Target, small acid-soluble spore protein I from Geobacillus kaustophilus: MDLNLREAIMHNVANNTKEQLEHTIEDAIQRGEEKYLPGLGVLFEAIWTHANEQQKDMMLTTLEQAVKQ

Starting binder, a nanobody (VHH): EVQLVESGGGLVQPGGSLRLSCAASGFTFSHYLISWVRQAPGKGLEWVAVINLNGSNTDYVDSVKGRFTISRDNAKKSLYLQMNSLRAEDTAVYYCARTHPLLNPYLLEDIDVRGQGTLVTVSS

The site is mostly helical. The binder's CDR1 lies against target E19, Q20 and H23, CDR2 follows target H11 to N15, and CDR3 covers target N12 and a surface running from T24 to L43. Residues are numbered sequentially along each chain, not by an antibody scheme.

Every effect rests on a prediction model's rating of the interface, so structures and outcomes are computed, not measured. Each mutant is made from the incumbent, the best design so far.

## Mutant 1: H100->W

H100 in CDR3 rests against target T24, A28, R31 and Y36 and hydrogen-bonds to D27. The substitution is computed to be strongly unfavorable and is dropped. Tryptophan keeps only R31 and Y36, and the other loops lose contacts with target Q20 and A14. The larger ring probably fits poorly and displaces the binder.

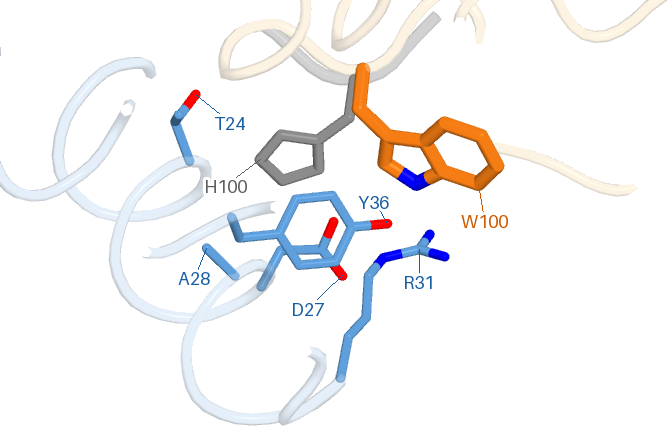
H100->W beside target T24, D27, A28, R31 and Y36, with the old side chain gray, the new one orange and target residues blue. Dashes in these pictures mark polar contacts in a single prediction; the text goes by what most predictions agree on, which may be fewer bonds.

## Mutant 2: P101->H

P101 in CDR3 touches target T24, and its backbone hydrogen-bonds to N12. By the model, this mutant is far less likely to bind, and the incumbent stays. No reliable placement emerges, so contacts cannot explain the loss, though proline's rigidity may shape the loop.

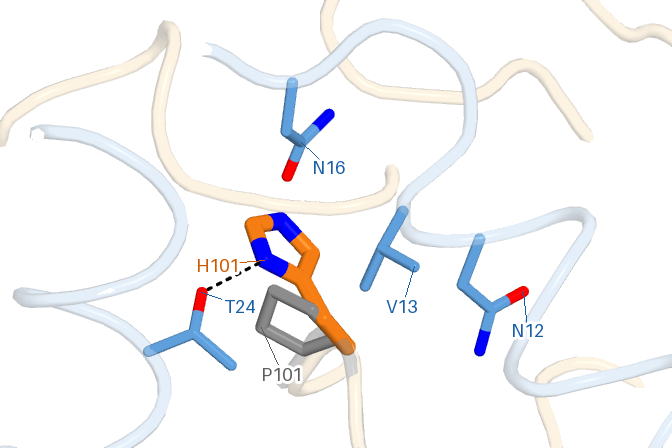
P101->H with target N12, V13, N16 and T24.

## Mutant 3: L103->V + L107->Y + I111->Y

Of these CDR3 residues, only L103 steadily meets the target, lying against K35 and Y36 with a backbone hydrogen bond to N12. The combination is computed to be neutral and is not kept. Valine preserves those contacts and neither tyrosine engages the target, which likely explains the tolerance.

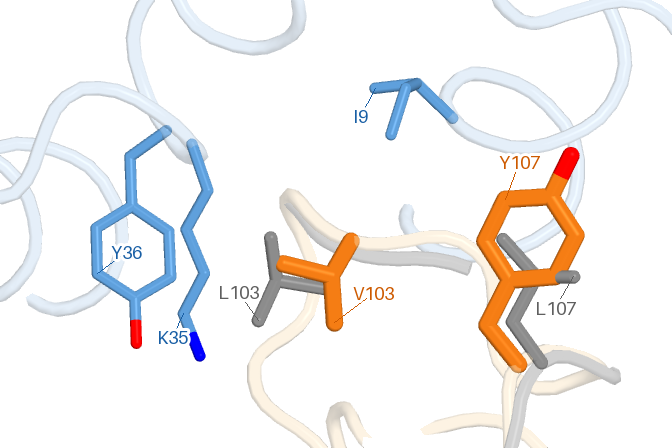
L103->V and L107->Y with target I9, K35 and Y36.

## Mutant 4: Y32->R

Y32 in CDR1 hydrogen-bonds to target R31. Predicted binding hardly changes, so the incumbent stands. Arginine forms a salt bridge with target D27 but sits near the positive R31, which loses its bridge to binder D112. Gain and cost may cancel.

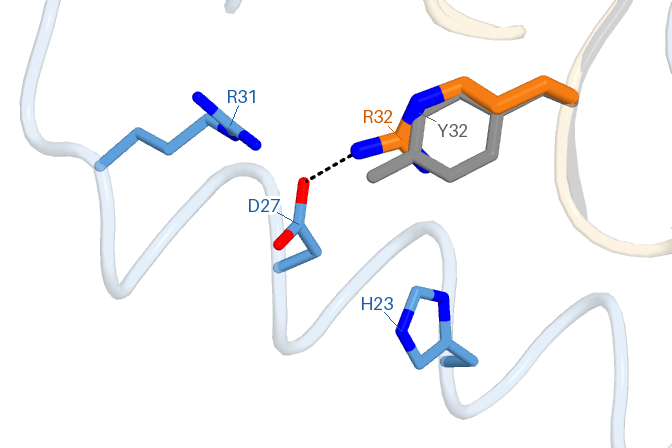
Y32->R with target H23, D27 and R31.

## Mutant 5: S56->G

S56 in CDR2 hydrogen-bonds to target N15. The model finds the mutant about as likely to bind, and serine stays. Glycine makes no steady contact, while binder N54 gains a bond to target Q20, so the serine's bond appears replaceable.

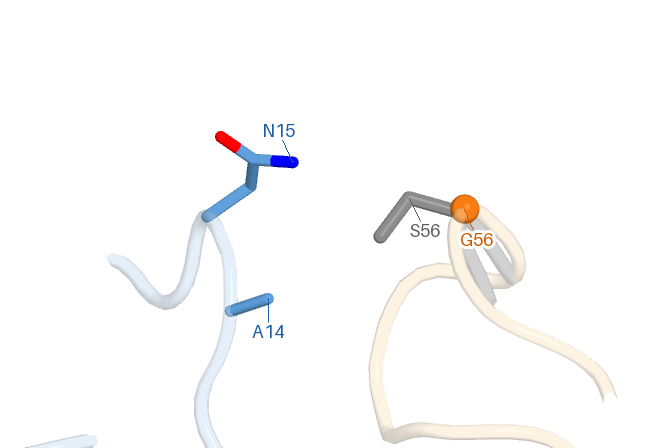
S56->G with target A14 and N15.

## Mutant 6: D59->Y

D59 in CDR2 touches target M1. The computed effect is neutral, leaving the incumbent in place. Tyrosine lies against target H11 and hydrogen-bonds to its backbone. This may be offset as binder N57 loses its packing there and S56 its bond to target N15.

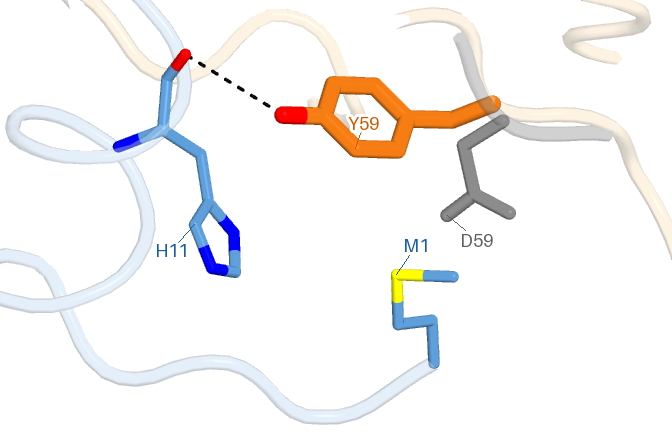
D59->Y with target M1 and H11.

## Mutant 7: H31->E + Y32->H + N52->H

In CDR1, H31 hydrogen-bonds to target E19 and H23, and Y32 to R31. In CDR2, N52 bonds to the backbone of target A14. The set is computed to be unfavorable and is discarded.

E31 touches target H23 without either bond, H32 keeps R31, and H52 shifts to H11 and N12. Neighboring contacts with target Q20 and N15 are lost. An acid near target E19 or extra bulk in CDR2 could be responsible, but neither is tested alone.

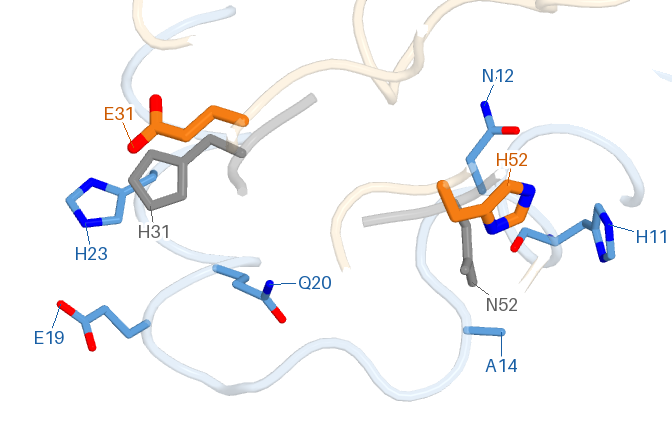
N52->H and H31->E with target H11, N12, A14, E19, Q20 and H23.

## Mutant 8: H31->F

Besides its two hydrogen bonds, binder H31 leans on target H23. The mutant is slightly more likely to bind, by the model, and becomes the incumbent. Phenylalanine spreads across target E19, Q20 and H23, suggesting that broad ring contact suits this helix face a little better than histidine's bonds. Even polar side chains offer carbon atoms for packing.

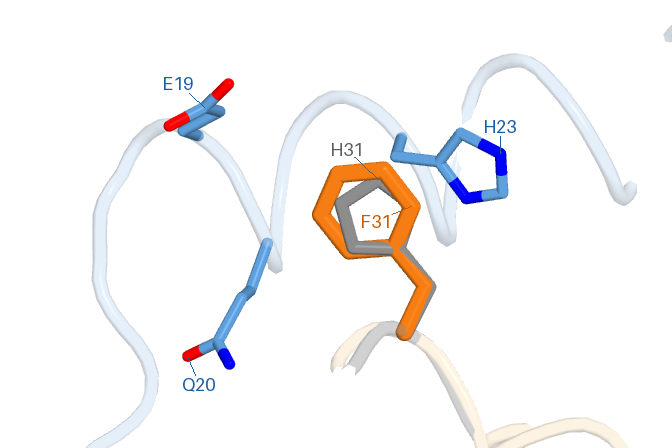
H31->F with target E19, Q20 and H23.

## Mutant 9: F31->Y

Binder F31 covers target E19, Q20 and H23. Adding a hydroxyl is computed to be neutral, and F31 stays. Tyrosine hydrogen-bonds to E19 and still covers the other two, so the ring seems to matter more than the bond.

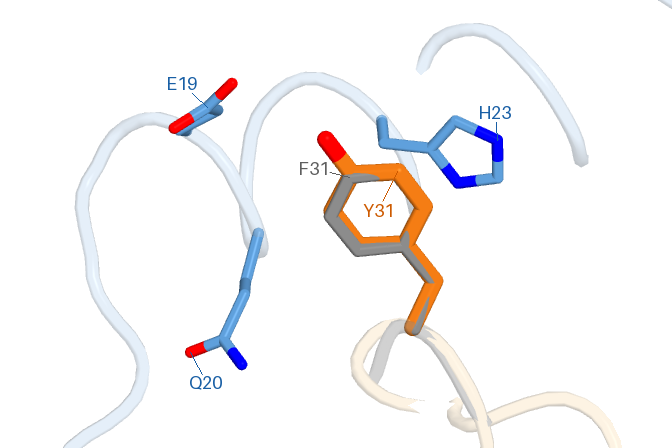
F31->Y with target E19, Q20 and H23.

## Mutant 10: F31->Y + L33->Q + H100->L

Binder F31 lies on the target's E19 to H23 patch, L33 touches N12, and H100 bonds to D27 amid T24, A28, R31 and Y36. Together the substitutions are computed to be strongly unfavorable and are dropped. The model cannot place this binder with confidence. Since F31->Y alone is neutral, suspicion falls on L33->Q, H100->L or both.

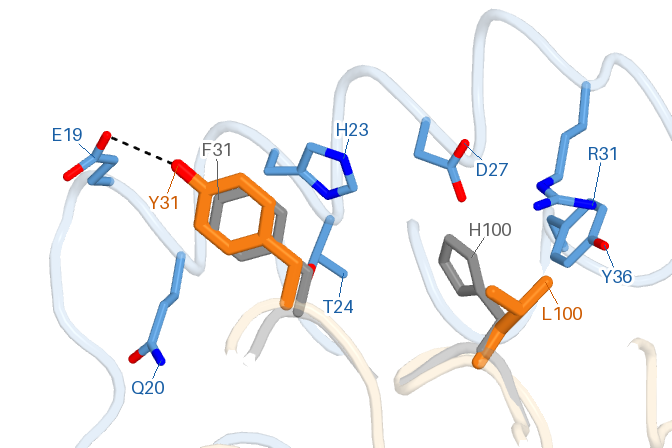
H100->L and F31->Y with target E19, Q20, H23, T24, D27, R31 and Y36.

## Mutant 11: L103->I

Binder L103 contacts target K35 and Y36, and N12 through its backbone. The model sees no real difference, so leucine remains. Isoleucine makes the same contacts, as expected of a similar hydrophobic side chain. A new salt bridge from binder D110 to target K35 brings no evident net gain.

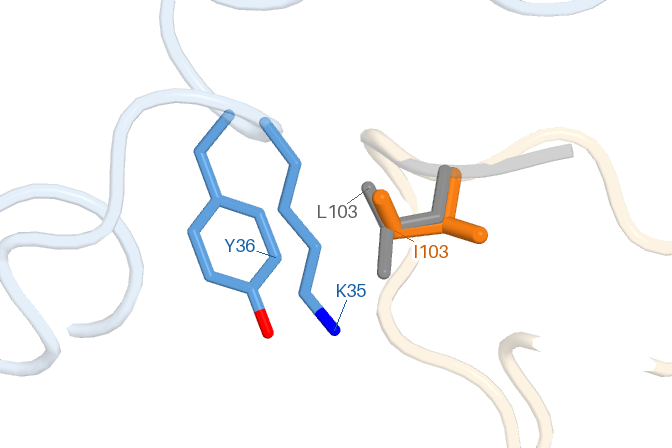
L103->I with target K35 and Y36.

## Mutant 12: F31->Y + L103->G + L108->P

Binder F31 meets target E19, Q20 and H23, L103 meets N12, K35 and Y36, and L108 has no steady partner. This mutant is about as likely to bind, by the model, and is not adopted. Y31 keeps target Q20 and H23, and P108 makes no steady contact. G103 gives up the side-chain packing but retains the bond to target N12, suggesting that the backbone is what counts here.

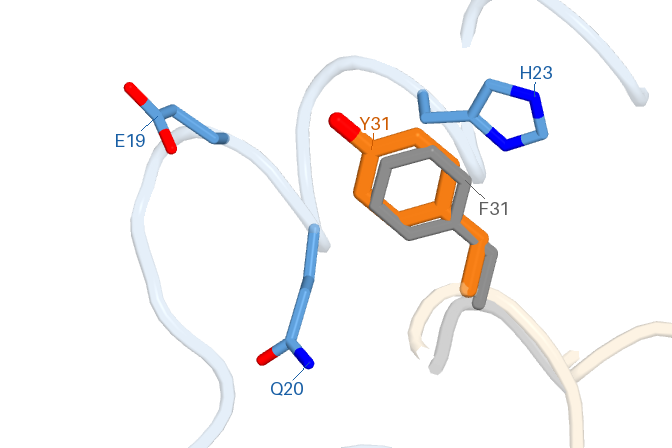
F31->Y with target E19, Q20 and H23.

## Mutant 13: Y106->F

Y106 in CDR3 rests on target M1 and L3. Removing its hydroxyl has no clear computed effect, and the incumbent holds. Phenylalanine only grazes M1, so contact with the target's N-terminus probably contributes little.

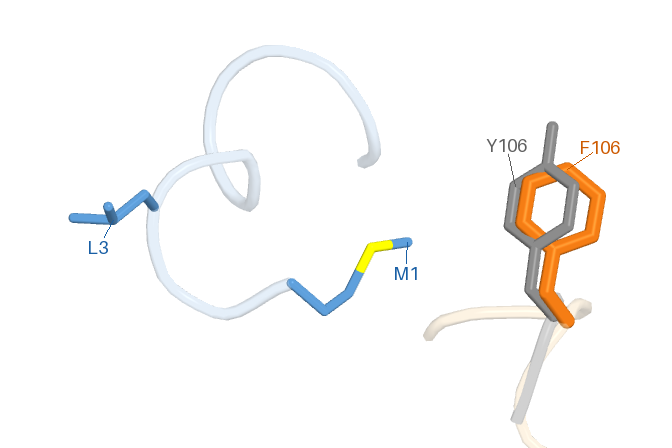
Y106->F with target M1 and L3.

## Mutant 14: N54->M

N54 in CDR2 sits against target N15 and hydrogen-bonds to its backbone. Methionine is computed to be slightly favorable and is carried forward. It merely brushes target A14, N15, N16 and Q20, while hydrogen bonds elsewhere are both gained and lost. The contacts offer no clear explanation.

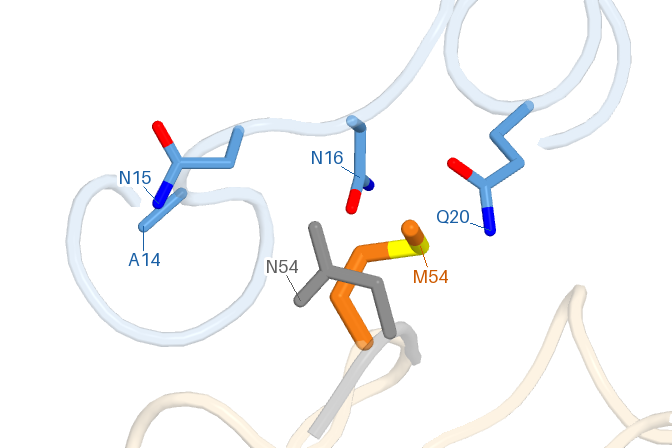
N54->M with target A14, N15, N16 and Q20.

## Mutant 15: M54->N + T99->S + N104->I

Binder M54 skims the target's A14 to N16 loop and Q20, while T99 and N104 in CDR3 have no steady contacts. By the model, the mutant is more likely to bind, and it becomes the incumbent.

N54 recovers its hold on target N15, and binder N52 and S56 bond to the backbone of target A14. S99 has no steady partner, but I104 reaches target L5. That hydrophobic pairing is a plausible source of the gain, although no mutant isolates it.

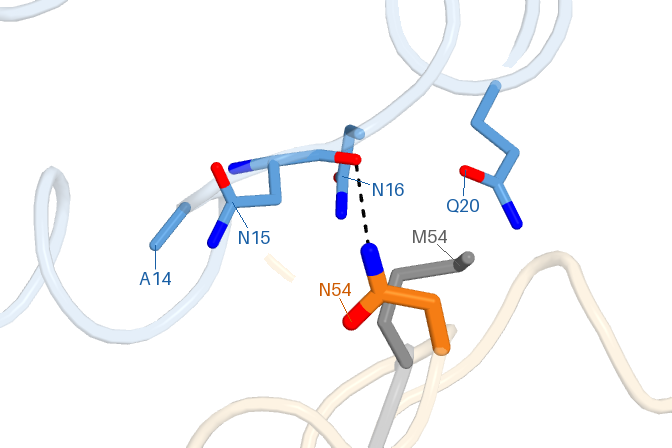
M54->N with target A14, N15, N16 and Q20.

## Mutant 16: F31->Y

In this incumbent, F31 still lies across target E19, Q20 and H23. The substitution is computed to be neutral and is not kept. Tyrosine retains all three and adds a bond to E19, while binder H100 loses its bond to target D27. The two rings again appear interchangeable.

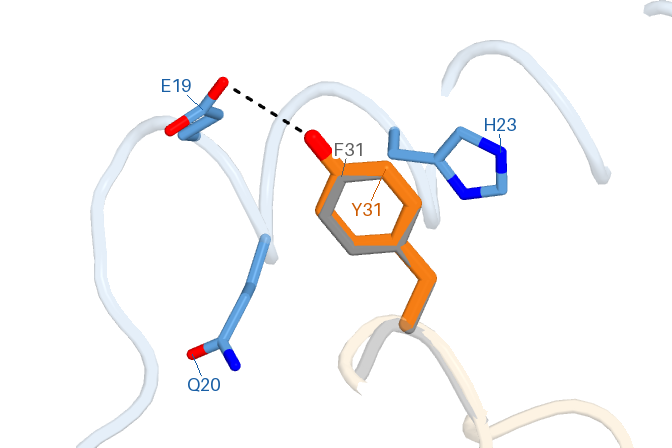
F31->Y with target E19, Q20 and H23.

## Mutant 17: P105->Y

P105 in CDR3 makes only glancing contact with target N12. Predicted binding stays level, and proline is retained. Tyrosine settles against target A8 and H11, but the added packing may only repay the loss of proline's rigidity.

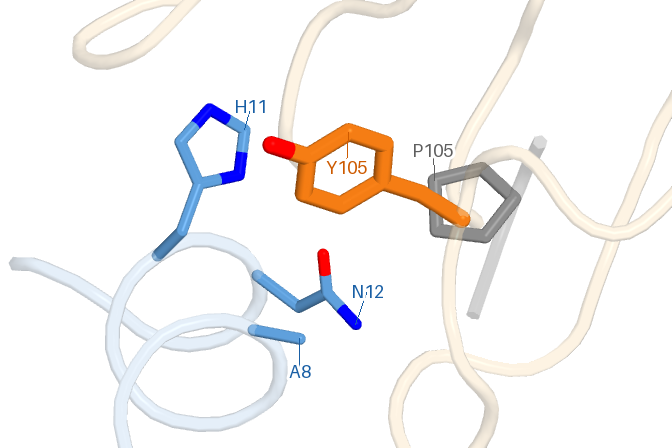
P105->Y with target A8, H11 and N12.

## What this target wants

The best design is mutant 15, which differs from the start by H31->F + T99->S + N104->I and is far more likely to bind, by the model.

Final sequence: EVQLVESGGGLVQPGGSLRLSCAASGFTFSFYLISWVRQAPGKGLEWVAVINLNGSNTDYVDSVKGRFTISRDNAKKSLYLQMNSLRAEDTAVYYCARSHPLLIPYLLEDIDVRGQGTLVTVSS

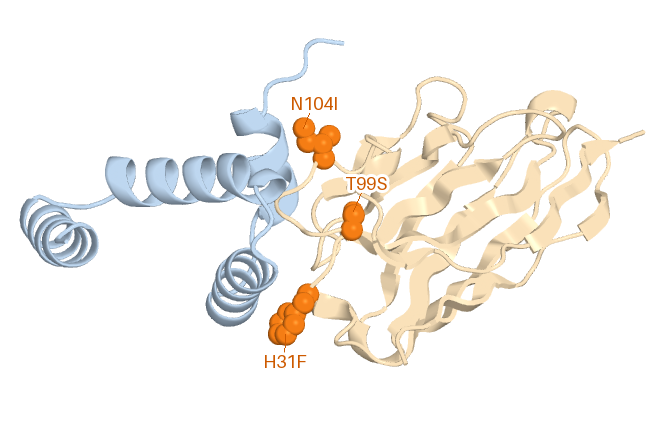
The final complex, with the target pale blue, the binder pale orange and side chains that differ from the start as orange spheres.

The predictions favor preserving the CDR3 core: histidine at 100 bonded to target D27, proline at 101, and backbone bonds from 101 and 103 to target N12. Binder L102, never varied, supplies hydrophobic contact with target T24, G39, L40 and L43. Around this core, they favor phenylalanine or tyrosine at 31 and, less certainly, a hydrophobic residue at 104 facing target L5, tested only alongside S99. Small polar CDR2 residues bond to the target's backbone, though 54 also accepts methionine and 56 glycine.

The side chains at binder 32, 59, 103, 105 and 106 tolerate the single substitutions tried, and an extra hydrogen bond or salt bridge does not reliably improve predicted binding. The predictions argue most clearly against tryptophan at 100 and histidine at 101. Glutamate at 31, histidine at 32 or 52, glutamine at 33 and leucine at 100 also warrant caution, though each appears only within an unfavorable combination.